User: What is the target, and where does the binder sit on it?

Reply: It is a PknH-like extracellular domain-containing protein from Tersicoccus sp. Bi-70. The site is mainly a surface of beta strands and their loops, with a helix at one edge.

User: The binder is a 73-residue minibinder. Here are the sequences.

Target: MRQAASATNAAAKSAEVTPAACRALTLKASSIPDDAGVGIGTASGGKVMVSVILGKDGADLKSRVSDARQLLSTCAKVTLKTAKGTTQQTLSQLSAPKVGDDSVAVLNTQSSSGITVTLTQISAVKGKRLATITAVGKPSNASDLALLAQLAKKALDTPATGGGATA

Starting binder: SFDVDLDMSEEDDEELMDIADETYREYVEEDLTIEEFYKRAKKRLEEAFGDKYSKKERKYMLARVIAYHIIVQ

A model of the two together, with the target as the first chain:
Amino acid sequence: MRQAASATNAAAKSAEVTPAACRALTLKASSIPDDAGVGIGTASGGKVMVSVILGKDGADLKSRVSDARQLLSTCAKVTLKTAKGTTQQTLSQLSAPKVGDDSVAVLNTQSSSGITVTLTQISAVKGKRLATITAVGKPSNASDLALLAQLAKKALDTPATGGGATA
Amino acid sequence: SFDVDLDMSEEDDEELMDIADETYREYVEEDLTIEEFYKRAKKRLEEAFGDKYSKKERKYMLARVIAYHIIVQ
Repeated sequence: MRQAASATNAAAKSAEVTPAACRALTLKASSIPDDAGVGIGTASGGKVMVSVILGKDGADLKSRVSDARQLLSTCAKVTLKTAKGTTQQTLSQLSAPKVGDDSVAVLNTQSSSGITVTLTQISAVKGKRLATITAVGKPSNASDLALLAQLAKKALDTPATGGGATA
Repeated sequence: SFDVDLDMSEEDDEELMDIADETYREYVEEDLTIEEFYKRAKKRLEEAFGDKYSKKERKYMLARVIAYHIIVQ
């Protein structure tokens, strides 16, 4: 699994977000902090993607969990327009076991170019680590969410390696 | 389980993630539109998995590729 470092490109910086009041929060939520280490891997036979951000500023990472709650409350439905296309994003909150210092579980539905993808995501922060666990689809029951929460806990508790999940 | 369930070997999962990473790099480096990215991903999934997985199963794989793209942005 390759480790990816990402950076905001020119198309992302030119994004139009509707409602306009949601632009700053939406763009921050999609960014990687400067000087952060990022690791991405899979678990559960490839059914789950695990992303870990190792940041220098734990307060910034904690704000990303609280920002996600703000998105859920005031910006749950946004449209992002760029030169590359238009994406509609709809977020709703899911109930999952608490993980780390703070965590949030989200159902994230994105539609672009006639294709809709539904993702179940748990984002959890502990110290200078932010883990995001992503599964394709909607959870059928509480055990599906508990599994994702357990994987988030494992990702947060693993010694500092710069990310990537082990099976 | 989630409302989509596909068991893949570790080898197939690794190949799927390579396709995801390769199509993401093309998306960025060639400045593709979202529609062009999806077309590239669909073509690669058919080439790699068309003999082994059904069209419905490859739609799940495409969702995995798109999810990877969402995560790495």

How do they meet?

Reply: The binder's third helix lies across target strand residues such as Ile40, Leu119 and Val136. Its second helix approaches the target's Lys84 and Ser112, and its N-terminal loop runs from near the target's Asp144 toward Lys47. All structures and binding changes here come from computation, not measurement. Each mutant is compared with the baseline, the best binder so far.

User: What do F2Y and Y60T do?

Reply: They are predicted to leave the complex about as stable as before. In the N-terminal loop, Tyr2 keeps the phenylalanine's contacts, including the target's Ala135, Pro139 and Leu148. In the third helix, the shorter Thr60 loses the target's Val136, suggesting that this contact is dispensable. Neither mutation is kept.

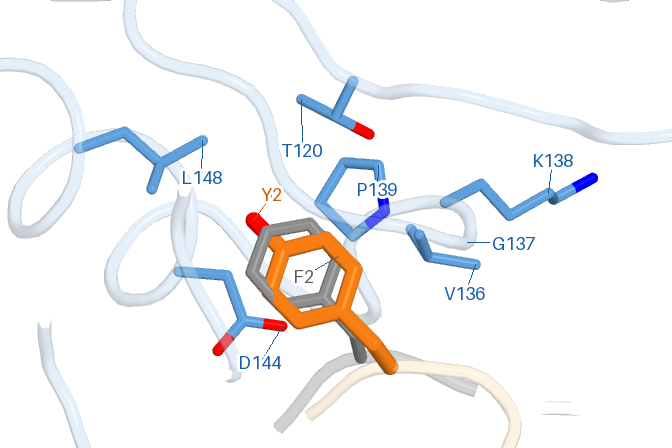
F2Y beside target Thr120, Pro139, Asp144 and Leu148, with the old side chain gray, the new one orange and target residues blue. Here and below, any dashes link polar atoms that lie close in one sampled model; the text follows the consensus of the predictions, so the two can differ.

User: And R64S with I71W, both in the third helix?

Reply: This mutant is predicted to destabilize the complex. Ser64 loses arginine's hydrogen bond to the target's Gly46 backbone and only grazes Val136. Trp71 keeps the target's Ile40 and Met49 but trades Thr134 for Gly41, Thr42 and Val50. Lost reach at 64 or excess bulk at 71 could be responsible.

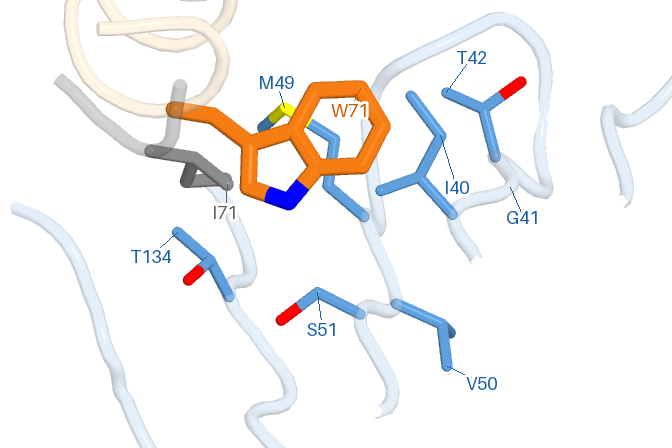
I71W among target Ile40, Thr42, Met49 and Thr134.

User: What about L6H and D21E?

Reply: Predicted stability hardly moves, and the baseline stays. Loop residue 6 only brushes the target's Lys47 as either leucine or histidine, and neither acid at position 21, in the first helix, makes a lasting contact.

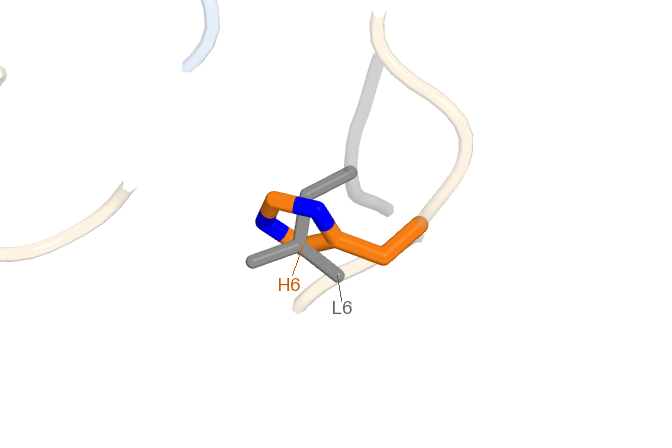
L6H, with no target residue close enough to be drawn.

User: How does D3F with Y38K fare?

Reply: The pair is predicted to destabilize the complex. Phe3 exchanges aspartate's hydrogen bonds with the target's Lys138 for contact with Asp144 and Leu148. In the second helix, Tyr38 rests against the target's Ser112, Ser113 and Ile115; Lys38 keeps Ile115 and hydrogen-bonds to Ser112, which may not make up for the ring's broad surface.

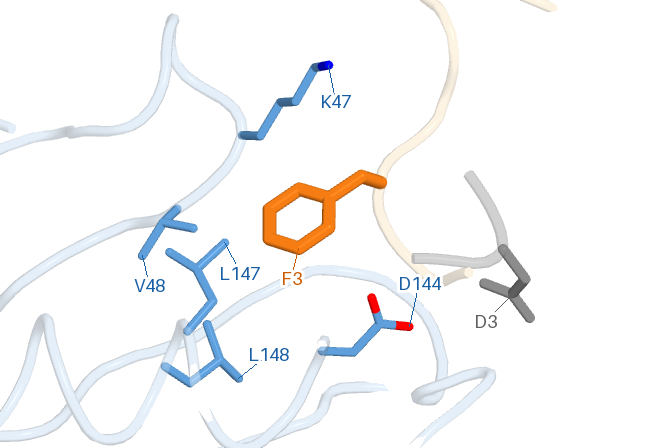
D3F near target Asp144, Leu147 and Leu148, with the old binder laid onto the new pose.

User: Suppose two loop aspartates go, with D3N and D5I?

Reply: The predicted effect is neutral. Asn3 loses the hydrogen bonds to the target's Lys138, and uncharged Ile5 cannot form the salt bridge to its Lys47. These polar links seem to add little, perhaps because water competes for them. The baseline is unchanged.

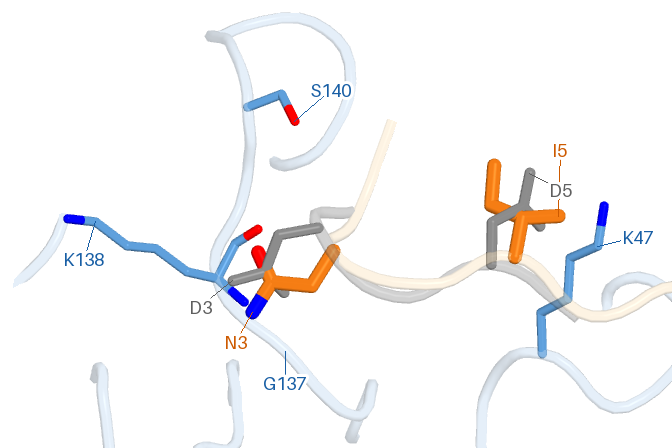
D3N and D5I near target Lys47 and Lys138.

User: And D3G with I70T?

Reply: Stability is predicted to stay about level, so neither is kept. Gly3 swaps the target's Lys138 for a backbone hydrogen bond to Ser140. In the third helix, Thr70 only skims the target's Gln110 and Leu119, which isoleucine leans against, so a smaller side chain appears tolerable here.

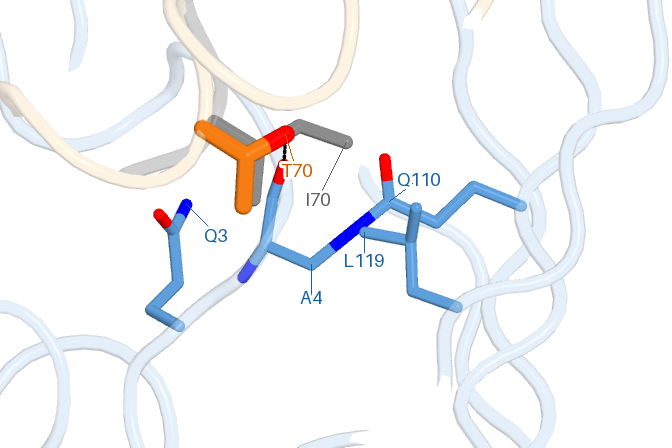
I70T beside target Gln110 and Leu119.

User: What happens with L6V and Y60F?

Reply: No real change is predicted, and the baseline holds. Val6 stays at the fringe of the target's Lys47. Phe60 meets the target's Val136 just as tyrosine does, a contact that needs no hydroxyl.

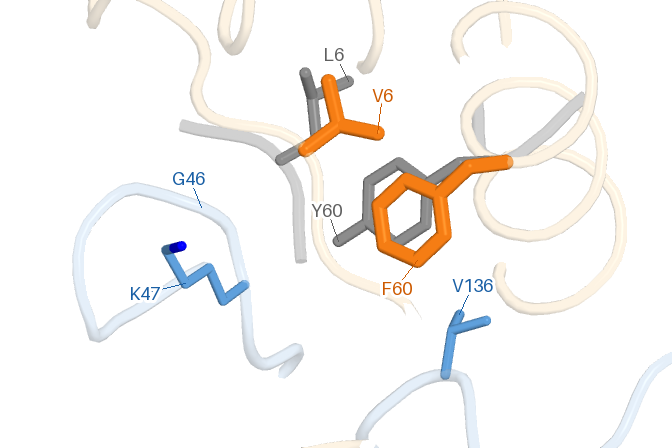
L6V and Y60F near target Gly46, Lys47 and Val136.

User: What about T33Y and I34Y, at the start of the second helix?

Reply: Together they are predicted to destabilize the complex. Tyr33 keeps the target's Lys84 and adds Ala83, while Tyr34 retains isoleucine's backbone hydrogen bond to Lys84 and its contacts with Gly85 and Ser112. These contacts do not explain the loss, though adjacent large rings may be hard to accommodate.

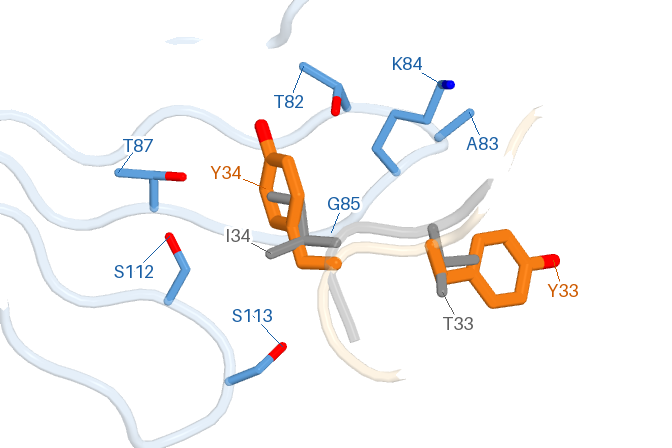
T33Y and I34Y beside target Ala83, Lys84, Gly85 and Ser112.

User: And D5R with I70F?

Reply: This combination is predicted to destabilize the complex. Arg5 replaces a salt bridge to the target's Lys47 with a nearby like charge. Since losing that bridge is tolerated in the Ile5 mutant, repulsion is a plausible cause. Phe70 keeps the target's Gln110 and Leu119, but its bulk could also contribute.

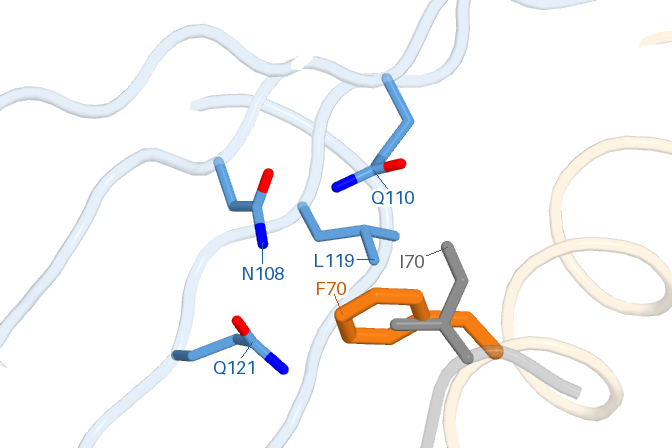
I70F among target Asn108, Gln110, Leu119 and Gln121.

User: How about D3Y and E35D?

Reply: Predicted stability is essentially unchanged, as is the baseline. Tyr3 leaves the target's Lys138 for Lys47, and Asp35, in the second helix, turns a faint contact with the target's Ser113 into a hydrogen bond. Position 3 looks permissive, which casts more suspicion on Y38K in the earlier D3F mutant.

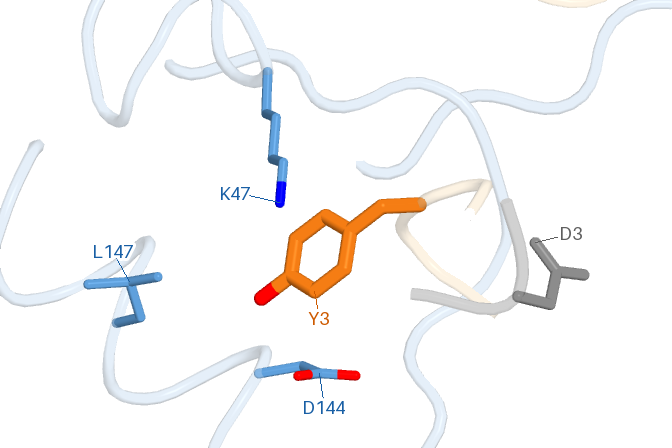
D3Y with target Lys47, Asp144 and Leu147, the old binder laid onto the new pose.

User: What do Y27L and E35Y do?

Reply: They are predicted to destabilize the complex severely. In the first helix, Tyr27 lies against the target's Lys84 and shares a hydrogen bond involving the backbone; Leu27 scarcely reaches it. Tyr35, like glutamate, only brushes the target's Ser113. The binder also shifts position, so the ring at 27 may help seat it, although E35Y could share the blame.

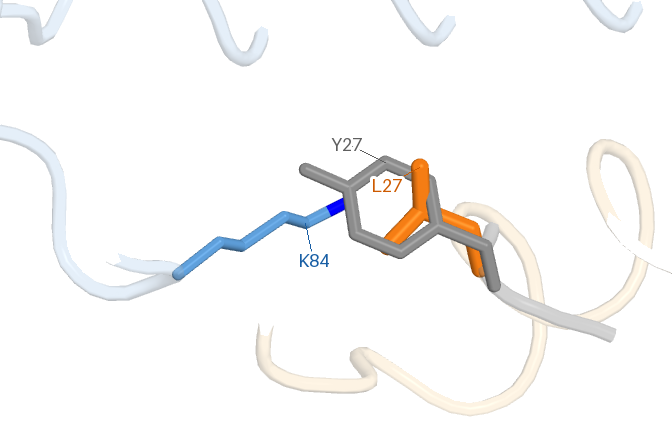
Y27L beside target Lys84.

User: And D13Q with Y24I, both in the first helix?

Reply: This mutant is predicted to stabilize the complex, and it becomes the baseline. Asp13 hydrogen-bonds to the target's Thr42, whereas the longer, neutral Gln13 reaches the Gly46 backbone. An amide can donate a hydrogen bond, which may suit this glycine-rich loop. Position 24 makes no lasting contact before or after, but the binder's Ala67 and Tyr68 now touch the target's Met49. Either mutation could account for the gain.

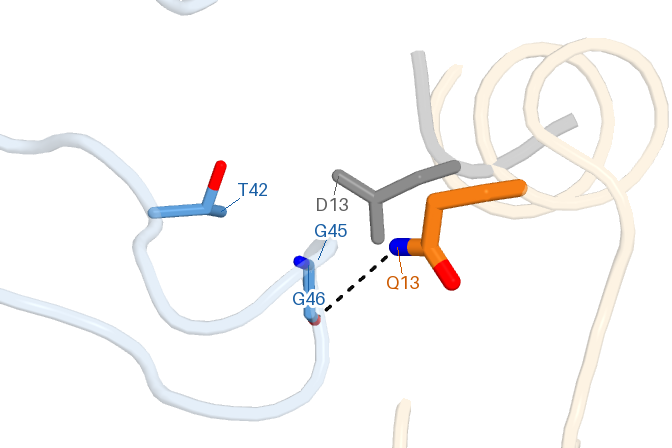
D13Q near target Thr42, Gly45 and Gly46.

User: On that baseline, what about F2L and D21M?

Reply: The pair is predicted to destabilize the complex. Leu2 keeps the target's Ala135, Pro139 and Asp144 but loses Thr120, Lys138 and Leu148, suggesting that it is too short to fill the pocket. Met21 gains only a faint contact with the target's Met1.

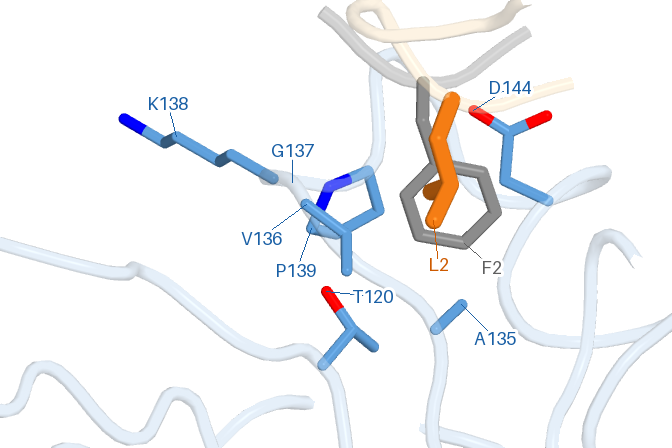
F2L among target Thr120, Ala135, Pro139 and Asp144.

User: And E35R with Y38W?

Reply: These mutations are predicted to destabilize the complex, for reasons the contacts leave unclear. Arg35 remains marginal to the target's Ser113, and Trp38 keeps all of tyrosine's partners. The binder's Ile34 does lose the target's Ser112, so the larger ring may disturb the local fit.

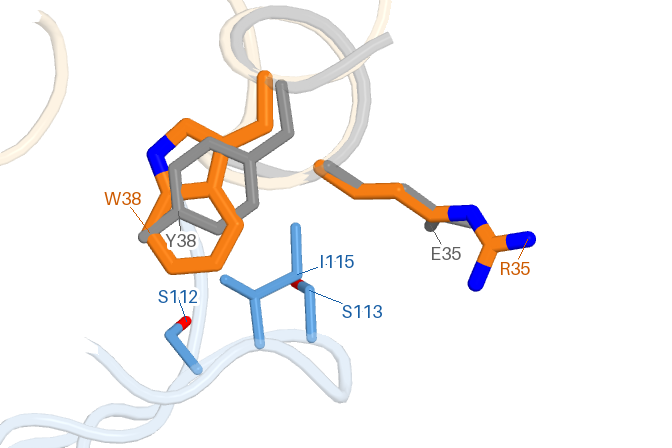
E35R and Y38W beside target Ser112, Ser113 and Ile115.

User: What happens with F2A and D31P?

Reply: They are predicted to destabilize the complex greatly. Ala2 loses phenylalanine's pocket contacts, and Pro31, in the loop after the first helix, loses aspartate's salt bridge to the target's Lys84. The binder adopts a different pose, perhaps because separate anchors fail together; proline may also distort the loop.

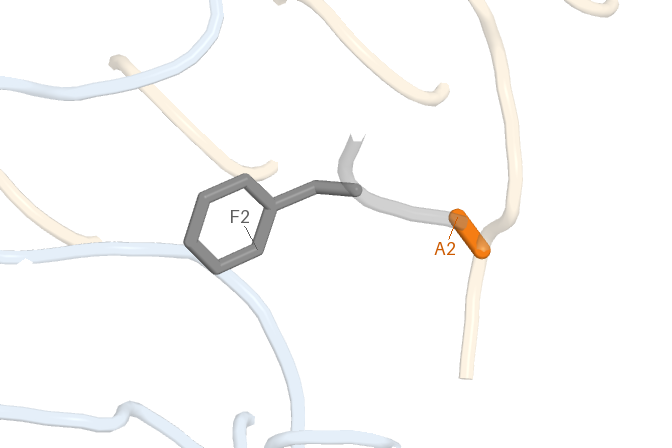
F2A, with the old binder laid onto the new pose and no target residue close enough to be drawn.

User: How do E35K and R64M fare?

Reply: The predicted result is level with the baseline, so neither is kept. Lys35 settles against the target's Ser113. Met64 gives up the hydrogen bond to the target's Gly46, keeps Val136 and adds Lys47, Val48 and Met49. Nonpolar contact can apparently stand in for arginine's polar one.

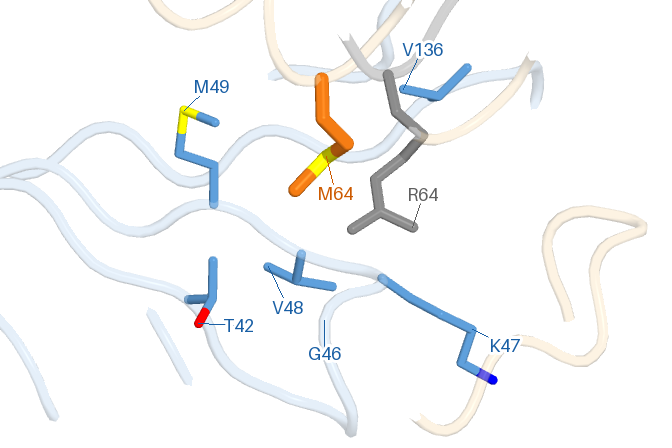
R64M among target Gly46, Lys47, Val48, Met49 and Val136.

User: And F2G with Y38L?

Reply: This mutant is predicted to destabilize the complex. With no side chain, Gly2 only skims the target's Gly137 and Lys138. Leu38 keeps the target's Ile115 but loses Ser112 and Ser113. Both mutations shrink the contact surface, and either could be costly.

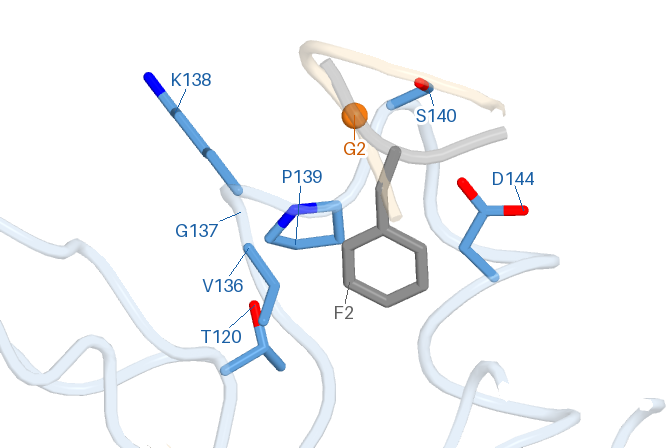
F2G near target Gly137, Lys138, Pro139 and Asp144.

User: What about F2M and R64L?

Reply: Together they are predicted to stabilize the complex, and both are kept. Long, flexible Met2 spans phenylalanine's pocket, including the target's Thr120 and Leu148, which Leu2 misses. Leu64 drops the hydrogen bond to the target's Gly46 and nestles against Met49 and Val136, suitably nonpolar neighbors. The binder's Met8 also gains a backbone hydrogen bond to the target's Gly45. The credit cannot be divided between the mutations.

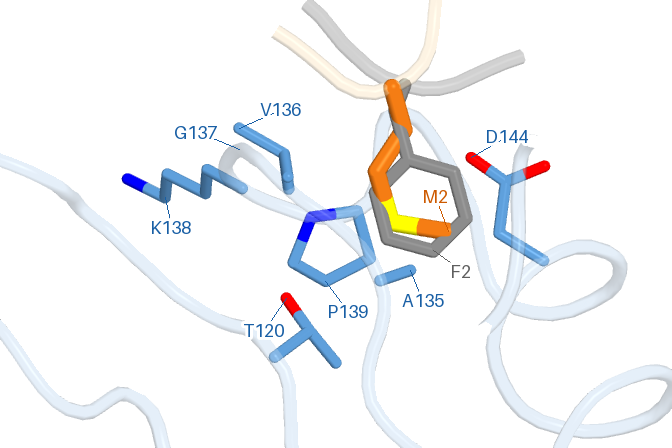
F2M among target Thr120, Ala135, Pro139 and Asp144.

User: Which design is best overall?

Reply: The one carrying F2M, D13Q, Y24I and R64L. It is predicted to form a more stable complex than the starting binder, with a confidently modelled interface. In that model the target's N-terminus also joins in: its Arg2 forms salt bridges with the binder's Glu14, Asp18 and Asp21, and its Ala5 touches the binder's Ile24.

Final binder: SMDVDLDMSEEDQEELMDIADETIREYVEEDLTIEEFYKRAKKRLEEAFGDKYSKKERKYMLALVIAYHIIVQ

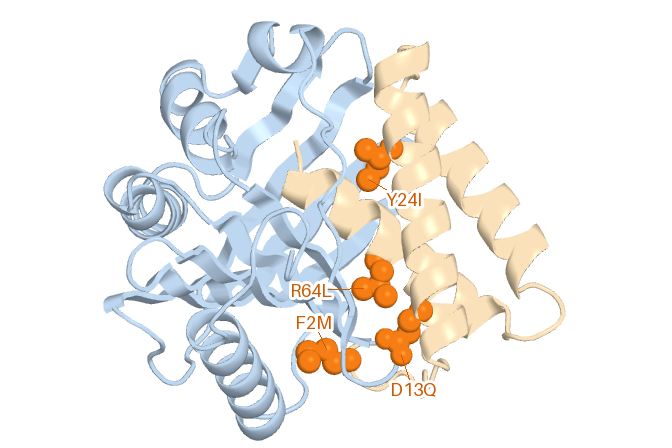
The final complex, target pale blue and binder pale orange, with side chains that differ from the start as orange spheres.

User: So what does this target want from a binder?

Reply: Every mutant pairs two mutations, so the lessons are inferences. The predictions favor methionine or an aromatic ring at binder position 2, filling the pocket around the target's Ala135, Pro139 and Leu148. They favor a largely nonpolar third helix, with Leu64 against the target's Met49 and Val136 and isoleucine at 71. Gln13 suits the target's glycine-rich loop, accompanied by Ile24. The binder's Tyr27, Asp31 and Ile34 are worth retaining around the target's Lys84, as is Tyr38 against its Ser112, Ser113 and Ile115.

Binder positions 3, 6 and 60 look more forgiving. The predictions argue against shorter side chains at 2, replacing Tyr38, a positive charge at 5 beside the target's Lys47, proline at 31, and large rings at 33, 34, 70 or 71.